# Shaping a minibinder for a FeoA-like domain

The target is a ferrous iron transporter FeoA-like domain-containing protein from Planctomycetota, and the sequence used here may be one domain of it. The binding site spans two helices bearing hydrophobic side chains, a strand and the neighbouring loops. The binder is a helical miniprotein of 94 residues.

Target sequence: MVSSTKPLSHIKDGEKVKFVSVEAGRGLKNLLAAMGLVPNTEFSVVKNGGHGPMILAVKHSRLALGRVMATKIMVTKCLHSTLAKGA

Starting binder: SKKERIKALKKILDLVKDIKKDLKKVSKSKDKEKKYELYDEIEKKTLDIADLIDDASDKMKKALKALLQGYNMKKAAEIVEKFSKKELKKVEKQ

In silico complex, binder last:
Amino acid sequence: MVSSTKPLSHIKDGEKVKFVSVEAGRGLKNLLAAMGLVPNTEFSVVKNGGHGPMILAVKHSRLALGRVMATKIMVTKCLHSTLAKGA
Amino acid sequence: SKKERIKALKKILDLVKDIKKDLKKVSKSKDKEKKYELYDEIEKKTLDIADLIDDASDKMKKALKALLQGYNMKKAAEIVEKFSKKELKKVEKQ
């Protein structure tokens, strides 16, 4: 759904998202793939303080992502219909 | 084209030179907010470099990744510079 797609920079602490696309050329897309970020990769935002790098949990690793890249990466939120159960 | 490749390589060299200057400022800074701004500038330049290279070698990709992750950044910048200078010489000879 197009209406649920938003920049990664807008995702808050603790939210889980899926990589949709990135506004970048082939070179940058290949670099992201080497870092484990390809379309349909699910990951969580560990920290987004609005200032300084975002911290992501991708598979079994933590990934620091700068603000510039975070505005270029488009994601969809993973459904949290049962979010209150885990909290 | 050859002309576009030379322009791209010269731009990469200018960007990495500026990244090296930013890294020196990071090492001398004790201000956390200043460091964040410098890392943002390094990121912008690194992303620009990545898009100027369509088919980066594994070593180049590792160096660009290191710059983005904040890991061995000085060495990574030197690798980007070395490989870009080598490629520029090669293209200019043709």
């Amino acid at each position: 759904m197009v209406s649920s797609t938003k920049p990664l920079s807008h995702i808050k602490d603790g939210e889980k998202v899926k990589f949709v696309s990135v506004e970048a050329g082939r070179g940058l897309k290949n670099l992201l793939a080497a870092m484990g970020l390809v379309p349909n990769t699910e990951f969580s935002v560990v920290k987004n303080g609005g200032h300084g790098p975002m911290i992501l949990a991708v598979k079994h690793s933590r990934l620091a992502l700068g603000r510039v890249m975070a505005t270029k990466i488009m994601v969809t939120k993973c459904l949290h219909s049962t979010l209150a159960k885990g909290a | 084209s050859k002309k576009e490749r030379i322009k791209a390589l010269k731009k990469i060299l200018d960007l990495v030179k500026d990244i090296k200057k930013d890294l020196k400022k990071v090492s001398k800074s004790k201000d956390k907010e200043k460091k964040y701004e410098l890392y943002d500038e390094i990121e912008k330049k690194t992303l620009d470099i990545a898009d100027l290279i369509d088919d980066a070698s594994d070593k180049m990709k590792k160096a660009l990744k290191a710059l983005l992750q904040g890991y061995n950044m000085k060495k990574a910048a030197e690798i980007v510079e070395k490989f870009s200078k080598k490629e520029l010489k090669k293209v200019e000879k043709q």

All structures and binding effects described here are predicted by a model, and none has been measured in an experiment.

In the starting design, the binder's second helix sets Leu47 and Ala50 against a hydrophobic patch around target Leu28. On either side, binder Glu43 and Asp51 form hydrogen bonds to the target's backbone. The binder's third helix lies against target Leu31 and Met35. Each variant is built on the best design so far and compared with it.

## The hydrophobic patch and the acids beside it

The first variant, L47I/A50S/L68R, is expected to be a much weaker binder. Originally, binder Leu47 touches target Leu28, Val68, Met69 and Lys72, while binder Ala50 and Leu68 rest on target Leu28 and Leu31, respectively. The variant has no reliably predicted position on the target. A polar serine and a charged arginine plausibly suit this greasy surface poorly, but the three changes cannot be judged separately.

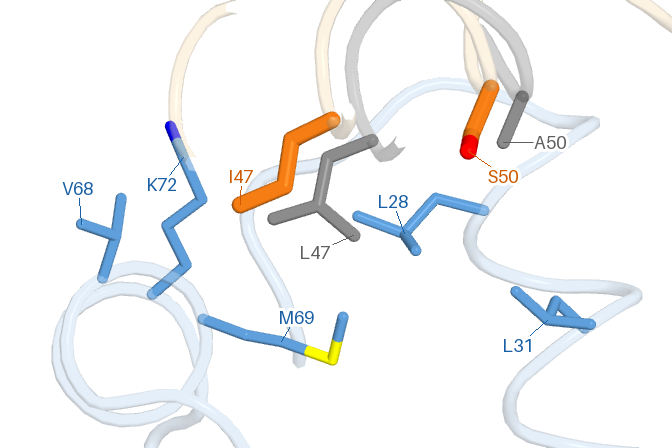
L47I and A50S near target Leu28, Leu31, Val68 and Met69, with old side chains in gray, new ones in orange and target residues in blue. The close-ups each come from a single predicted structure, whose polar contacts are dashed; some don't hold up in repeat predictions, and the text doesn't count them.

With D51H/L68P, predicted binding is also far weaker. Binder Asp51 had hydrogen-bonded to the backbone of target Gly25 and Leu28, where a loop runs into a helix, and now no convincing complex emerges. Such spots often expose backbone NH groups, which suit a carboxylate better than a histidine ring. Proline may also distort the binder's third helix, so either change could be responsible.

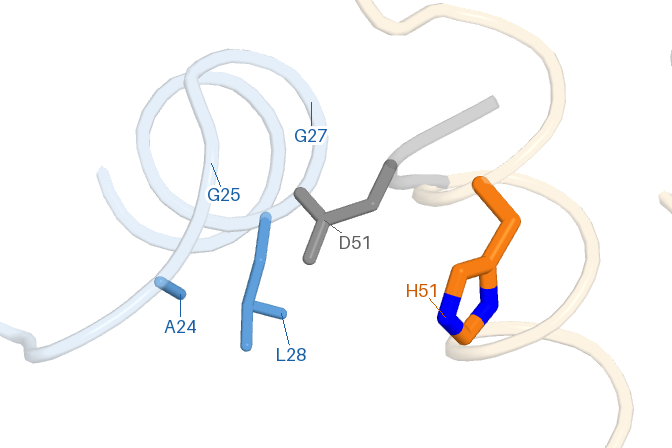
D51H beside target Ala24, Gly25, Gly27 and Leu28.

K44D/D51Y weakens predicted binding sharply. It replaces both the binder lysine that leans on target Val68 and the aspartate that holds the backbone near target Gly25. The new contacts are too uncertain to read, but aspartate lacks lysine's long hydrocarbon stem, and tyrosine may be too bulky for the spot Asp51 occupies.

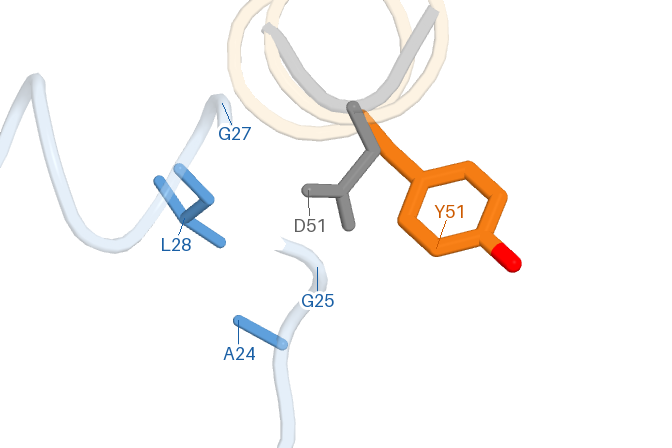
D51Y, overlaid on the earlier design's pose, with target Ala24, Gly25, Gly27 and Leu28.

The single change E43D is expected to give a weaker binder. Binder Glu43 lies against target Gly66 and Val68 and hydrogen-bonds to the backbone of Arg67, Val68 and Met69. Aspartate keeps the charge but loses the bond to Arg67 and the packing against Val68. In this setting, being one carbon shorter seems to cost it some reach. The starting design remains the best so far.

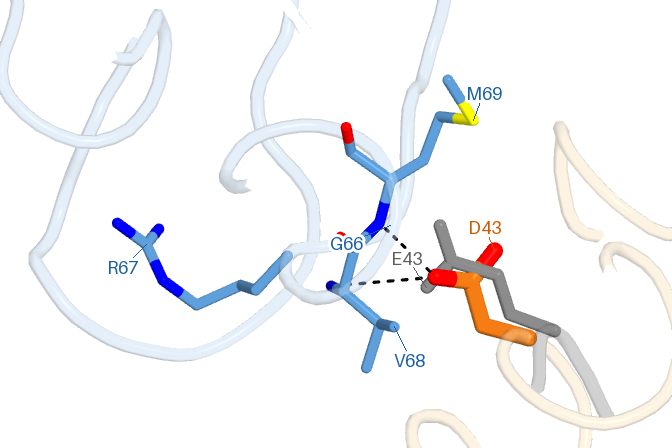
E43D next to target Gly66, Arg67, Val68 and Met69.

## The loop after the second helix

For D54P, predicted binding is stronger. Binder Asp54 only grazes target Arg26, Gly27 and Asn30, whereas the proline's backbone forms a hydrogen bond with Asn30. Nearby, binder Asp51 gains packing against target Gly25 and a bond to the backbone of Gly27. Proline restricts backbone motion, so it may hold this loop in a shape that fits the target. D54P is carried forward.

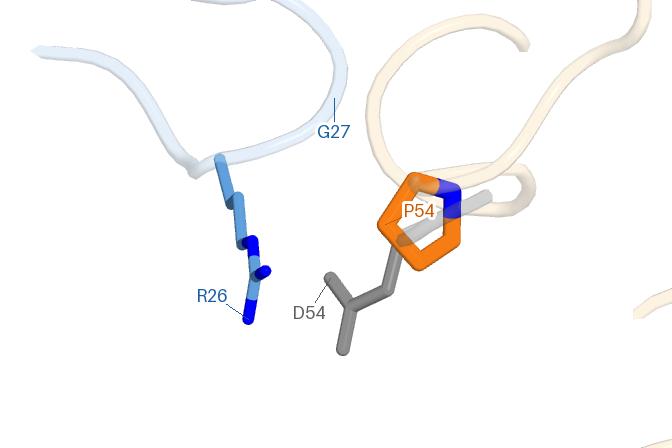
D54P near target Arg26 and Gly27.

## The helical face and its edges

E43W/A50M/L64M is expected to be a far weaker binder. No trustworthy placement is found for it. Tryptophan cannot accept the hydrogen bonds that binder Glu43 makes with the target backbone. The methionines replace binder Ala50 and Leu64, which touch target Leu28 and Leu31, and may crowd those contacts. Either effect could contribute.

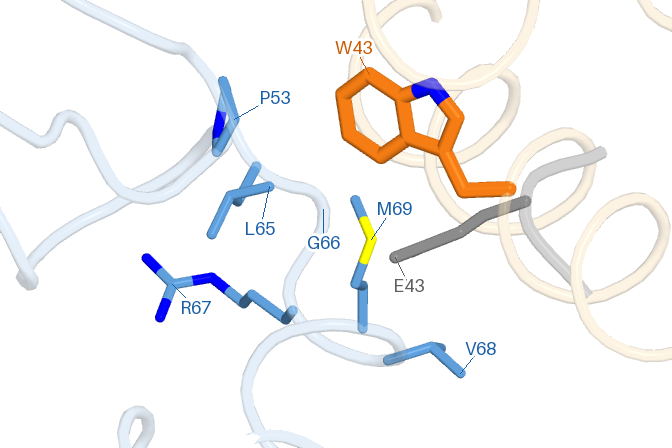
E43W with target Pro53 and the stretch from Leu65 to Met69.

E43D/K44R/G70N strengthens predicted binding. Binder Asp43 still sits against target Gly66 and Val68, though of its backbone bonds only the one to Arg67 remains. Binder Arg44 keeps the contact with target Val68, and Asn70, in a binder loop, brushes target Pro53 and Gly66 where glycine had no steady contact. Elsewhere, binder Asp40 and Lys61 now touch target Val68 and Leu31, respectively, and binder Leu68 forms a backbone-to-backbone hydrogen bond with target Gly66.

Since E43D alone was unfavourable earlier, the gain may come from its companions or from a small resettling of the interface. All three changes join D54P in the best design so far.

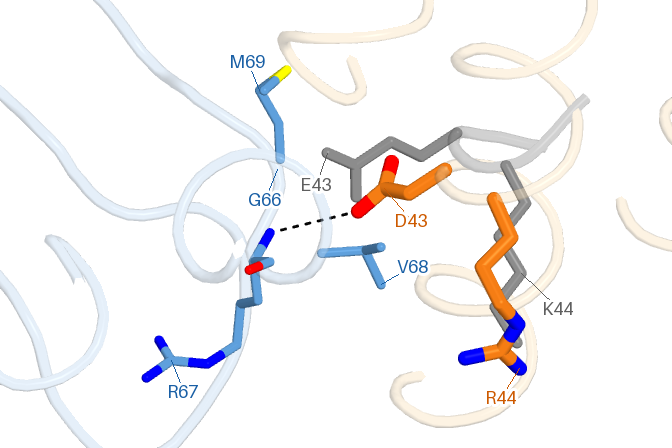
E43D and K44R beside target Gly66, Arg67, Val68 and Met69.

Predicted binding is much weaker for D43P/D51K/N70E. Both binder aspartates that bond to the target backbone are gone, and the binder can no longer be placed with confidence. Proline may bend the second helix, and lysine brings a positive charge to a site that appears to prefer a negative one. The effect of glutamate at the lightly engaged position 70 cannot be separated out.

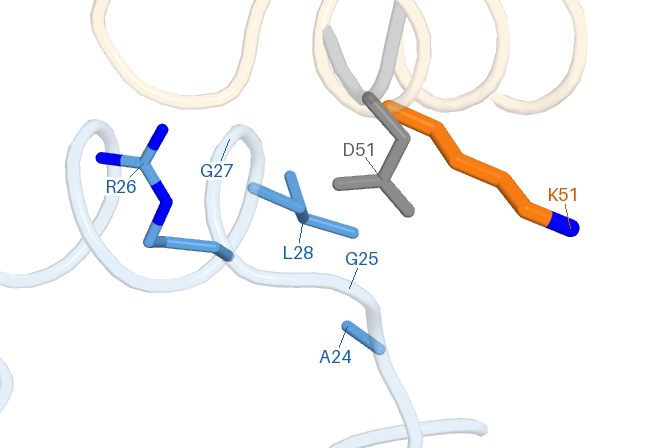
D51K, overlaid on the earlier design's pose, with target Ala24 through Leu28.

Y36T/L68T is expected to be a weaker binder. Binder Tyr36, on the second helix, rests on target His51 and Gly52, while threonine only skims that loop. Binder Thr68 keeps the backbone bond to target Gly66 but trades contact with Leu31 for Met69. Binder Ala50 and Gln69 also lose their packing against target Leu28 and Leu63. Poorer packing seems to outweigh the gains, which are a salt bridge from binder Asp40 to target Arg67 and added backbone bonds from binder Asp43.

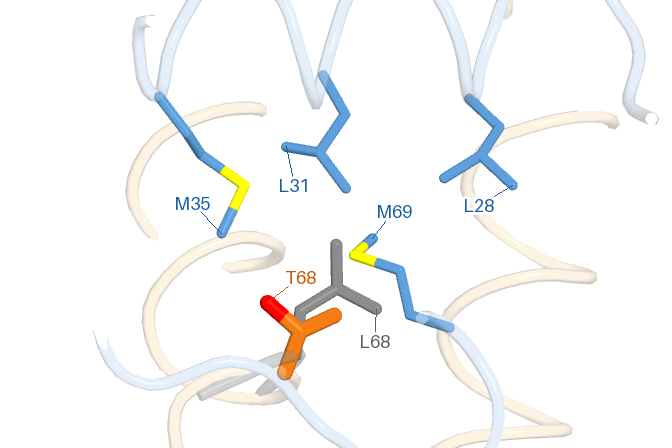
L68T among target Leu28, Leu31, Met35 and Met69.

With D40G/D43V, predicted binding becomes far weaker. Binder Asp40 had touched target Val68, and binder Asp43 had bonded to the backbone of target Arg67. The variant has no dependable bound structure. Valine's side chain cannot form hydrogen bonds, and glycine both removes a side chain and tends to loosen a helix, so both changes are suspects.

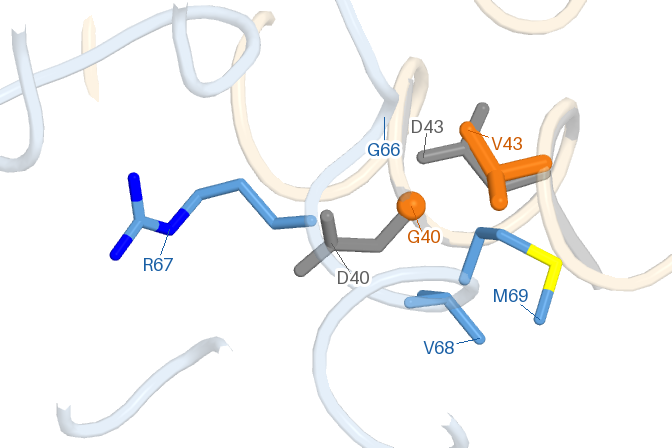
D40G and D43V, overlaid on the earlier design's pose, with target Gly66 through Met69.

Y36F/D51R gives weaker predicted binding. Binder Phe36 preserves the ring's contacts with target His51 and Gly52. Binder Arg51, however, finds no lasting partner, giving up aspartate's bonds to the backbone of target Gly25, Gly27 and Leu28. Binder Leu47 also loses touch with target Met69. These contacts point to D51R as the likelier cause.

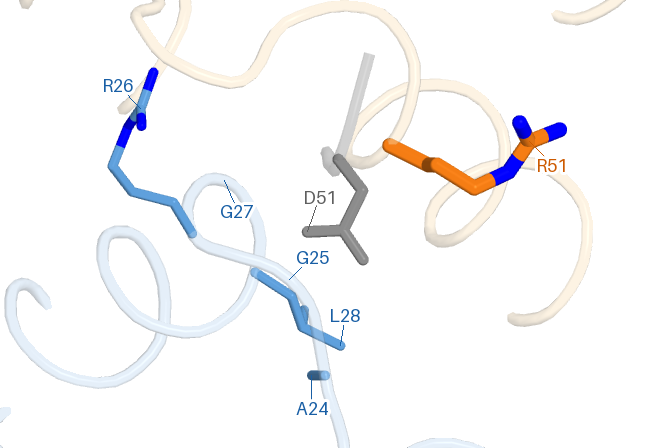
D51R beside target Ala24, Gly25, Arg26, Gly27 and Leu28.

L47I/K65I is expected to be a stronger binder. Binder Ile47 retains leucine's contacts with target Leu28, Met69 and Lys72 and recovers Val68, a contact lost with E43D/K44R/G70N. On the third helix, binder Ile65 covers target Leu31 and Met35 as lysine did, but without bringing a charge to those nonpolar side chains. Binder Asp43 gains a bond to the backbone of target Val68, while binder Gln69 loses contact with target Leu63.

A closer hydrophobic match is a reasonable explanation, though neither isoleucine can be credited alone. The result also suggests that L47I was not the main problem in the first variant. Both changes are carried forward.

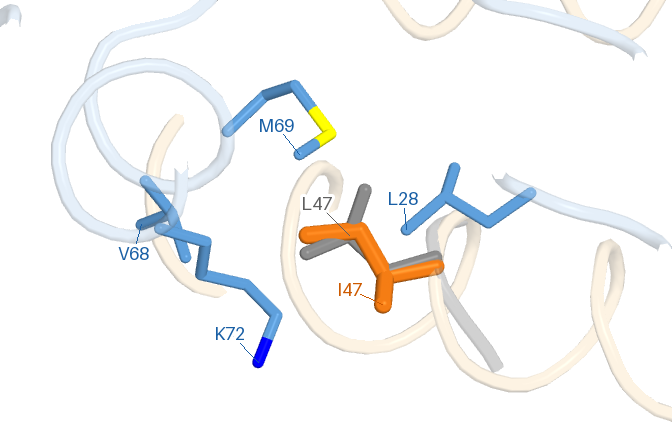
L47I among target Leu28, Val68, Met69 and Lys72.

## The target loop from His51 to Pro53

N70I leaves predicted binding about the same. In the best design so far, binder Asn70 lies against target Pro53, and isoleucine does likewise. Binder Asp43 gains a bond to the backbone of target Met69, while binder Gln69 loses its bond to target Ala64. Extra hydrophobicity seems to offer little here, and Asn70 stays.

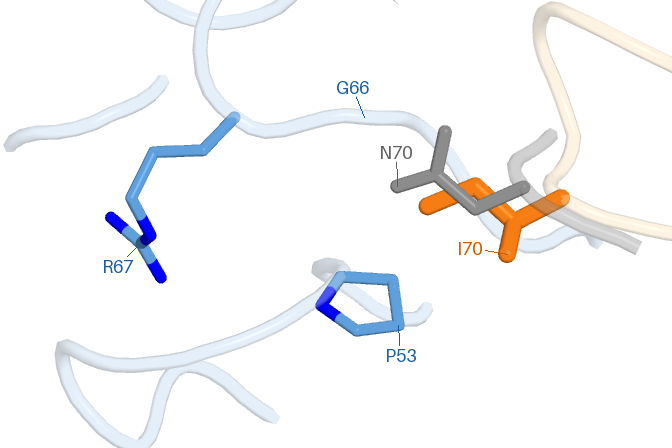
N70I near target Pro53, Gly66 and Arg67.

Y36A is expected to bind about as well as the best design so far. Binder Ala36 still touches target His51 but no longer reaches Gly52. Other contacts may compensate: binder Lys32 meets target His51, binder Asp40 forms a salt bridge with target Arg67, and binder Asp43 bonds to the backbone of target Met69. The ring appears dispensable, which hints that L68T mattered more in Y36T/L68T. The change is not kept.

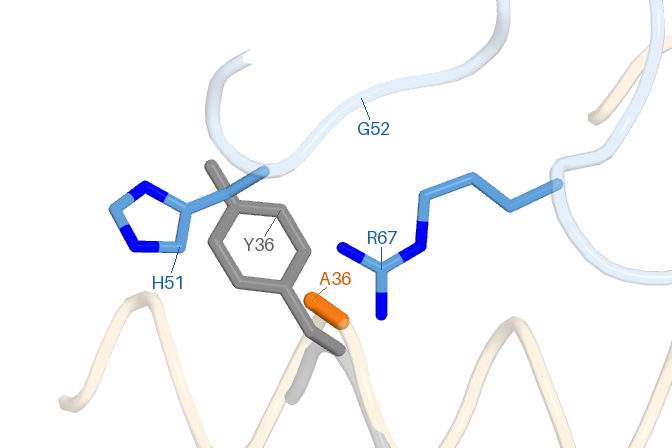
Y36A with target His51, Gly52 and Arg67.

## The target backbone at Arg67 and Gly25

D43E, which restores the original glutamate, leaves predicted binding essentially unchanged. The longer binder side chain adds packing and a backbone bond at target Met69, and binder Asp40 swaps its contact with target Val68 for a salt bridge with Arg67. Among other shifts, binder Ile47 loses target Lys72, and binder Ala50 moves from target Leu28 to Leu31. Gains and losses may cancel, so the preferred length of this acid seems to depend on its surroundings. Asp43 stays.

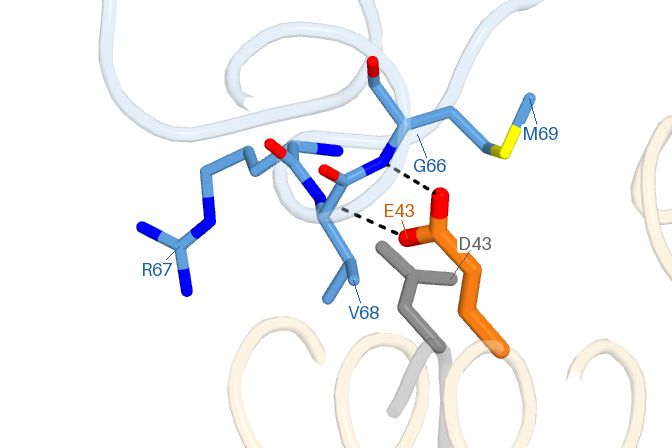
D43E next to target Gly66, Arg67, Val68 and Met69.

With D51L, predicted binding is weaker. Binder Leu51 rests against target Ala24 and Gly25 but makes none of aspartate's bonds to the backbone of Gly25, Gly27 and Leu28. Because this change comes alone, it is the clearest sign that nonpolar contact is a poor substitute for those hydrogen bonds.

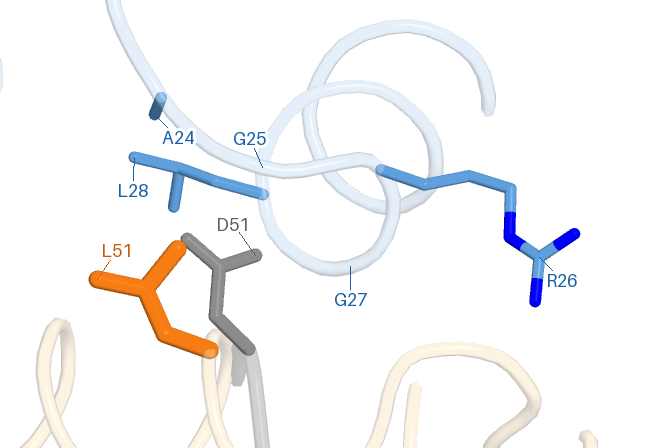
D51L beside target Ala24, Gly25, Arg26, Gly27 and Leu28.

## The whole interface

The best design overall carries E43D/K44R/L47I/D54P/K65I/G70N. It is expected to be a much stronger binder than the starting design, and its interface is predicted with confidence.

Final binder: SKKERIKALKKILDLVKDIKKDLKKVSKSKDKEKKYELYDEIDRKTIDIADLIPDASDKMKKALIALLQNYNMKKAAEIVEKFSKKELKKVEKQ

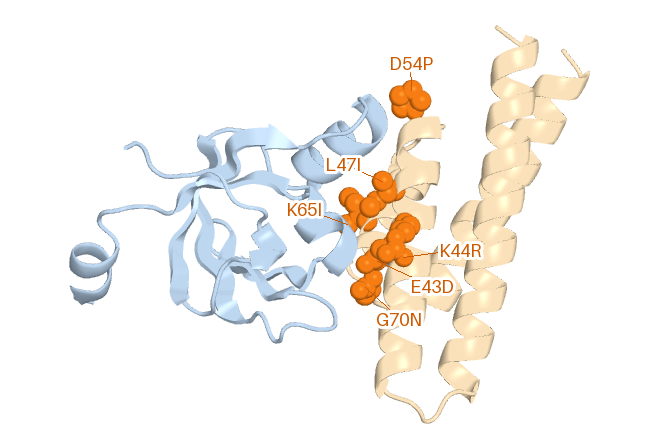
The final complex, with the target in pale blue, the binder in pale orange and side chains that differ from the start as orange spheres.

The predictions favour a hydrophobic centre flanked by two acids that hydrogen-bond to the target's backbone. Binder position 51 prefers aspartate, facing target Gly25, Gly27 and Leu28, and every variant that replaces it has weaker predicted binding. Binder position 43, near target Arg67 and Val68, accepts aspartate or glutamate in the final setting.

In the centre, nonpolar binder residues Ile47, Ala50, Leu64, Ile65 and Leu68 cover target Leu28, Leu31, Met35, Val68 and Met69. At the edge, proline is favoured at binder position 54, beside target Arg26 and Asn30, while binder positions 36 and 70 tolerate quite different side chains.

The predictions argue against replacing either acid with a bulky, nonpolar or positive side chain. With less certainty, because these changes only appear in combinations, they also argue against polar or charged residues at binder positions 50 and 68, and against proline or glycine within the contacting helices.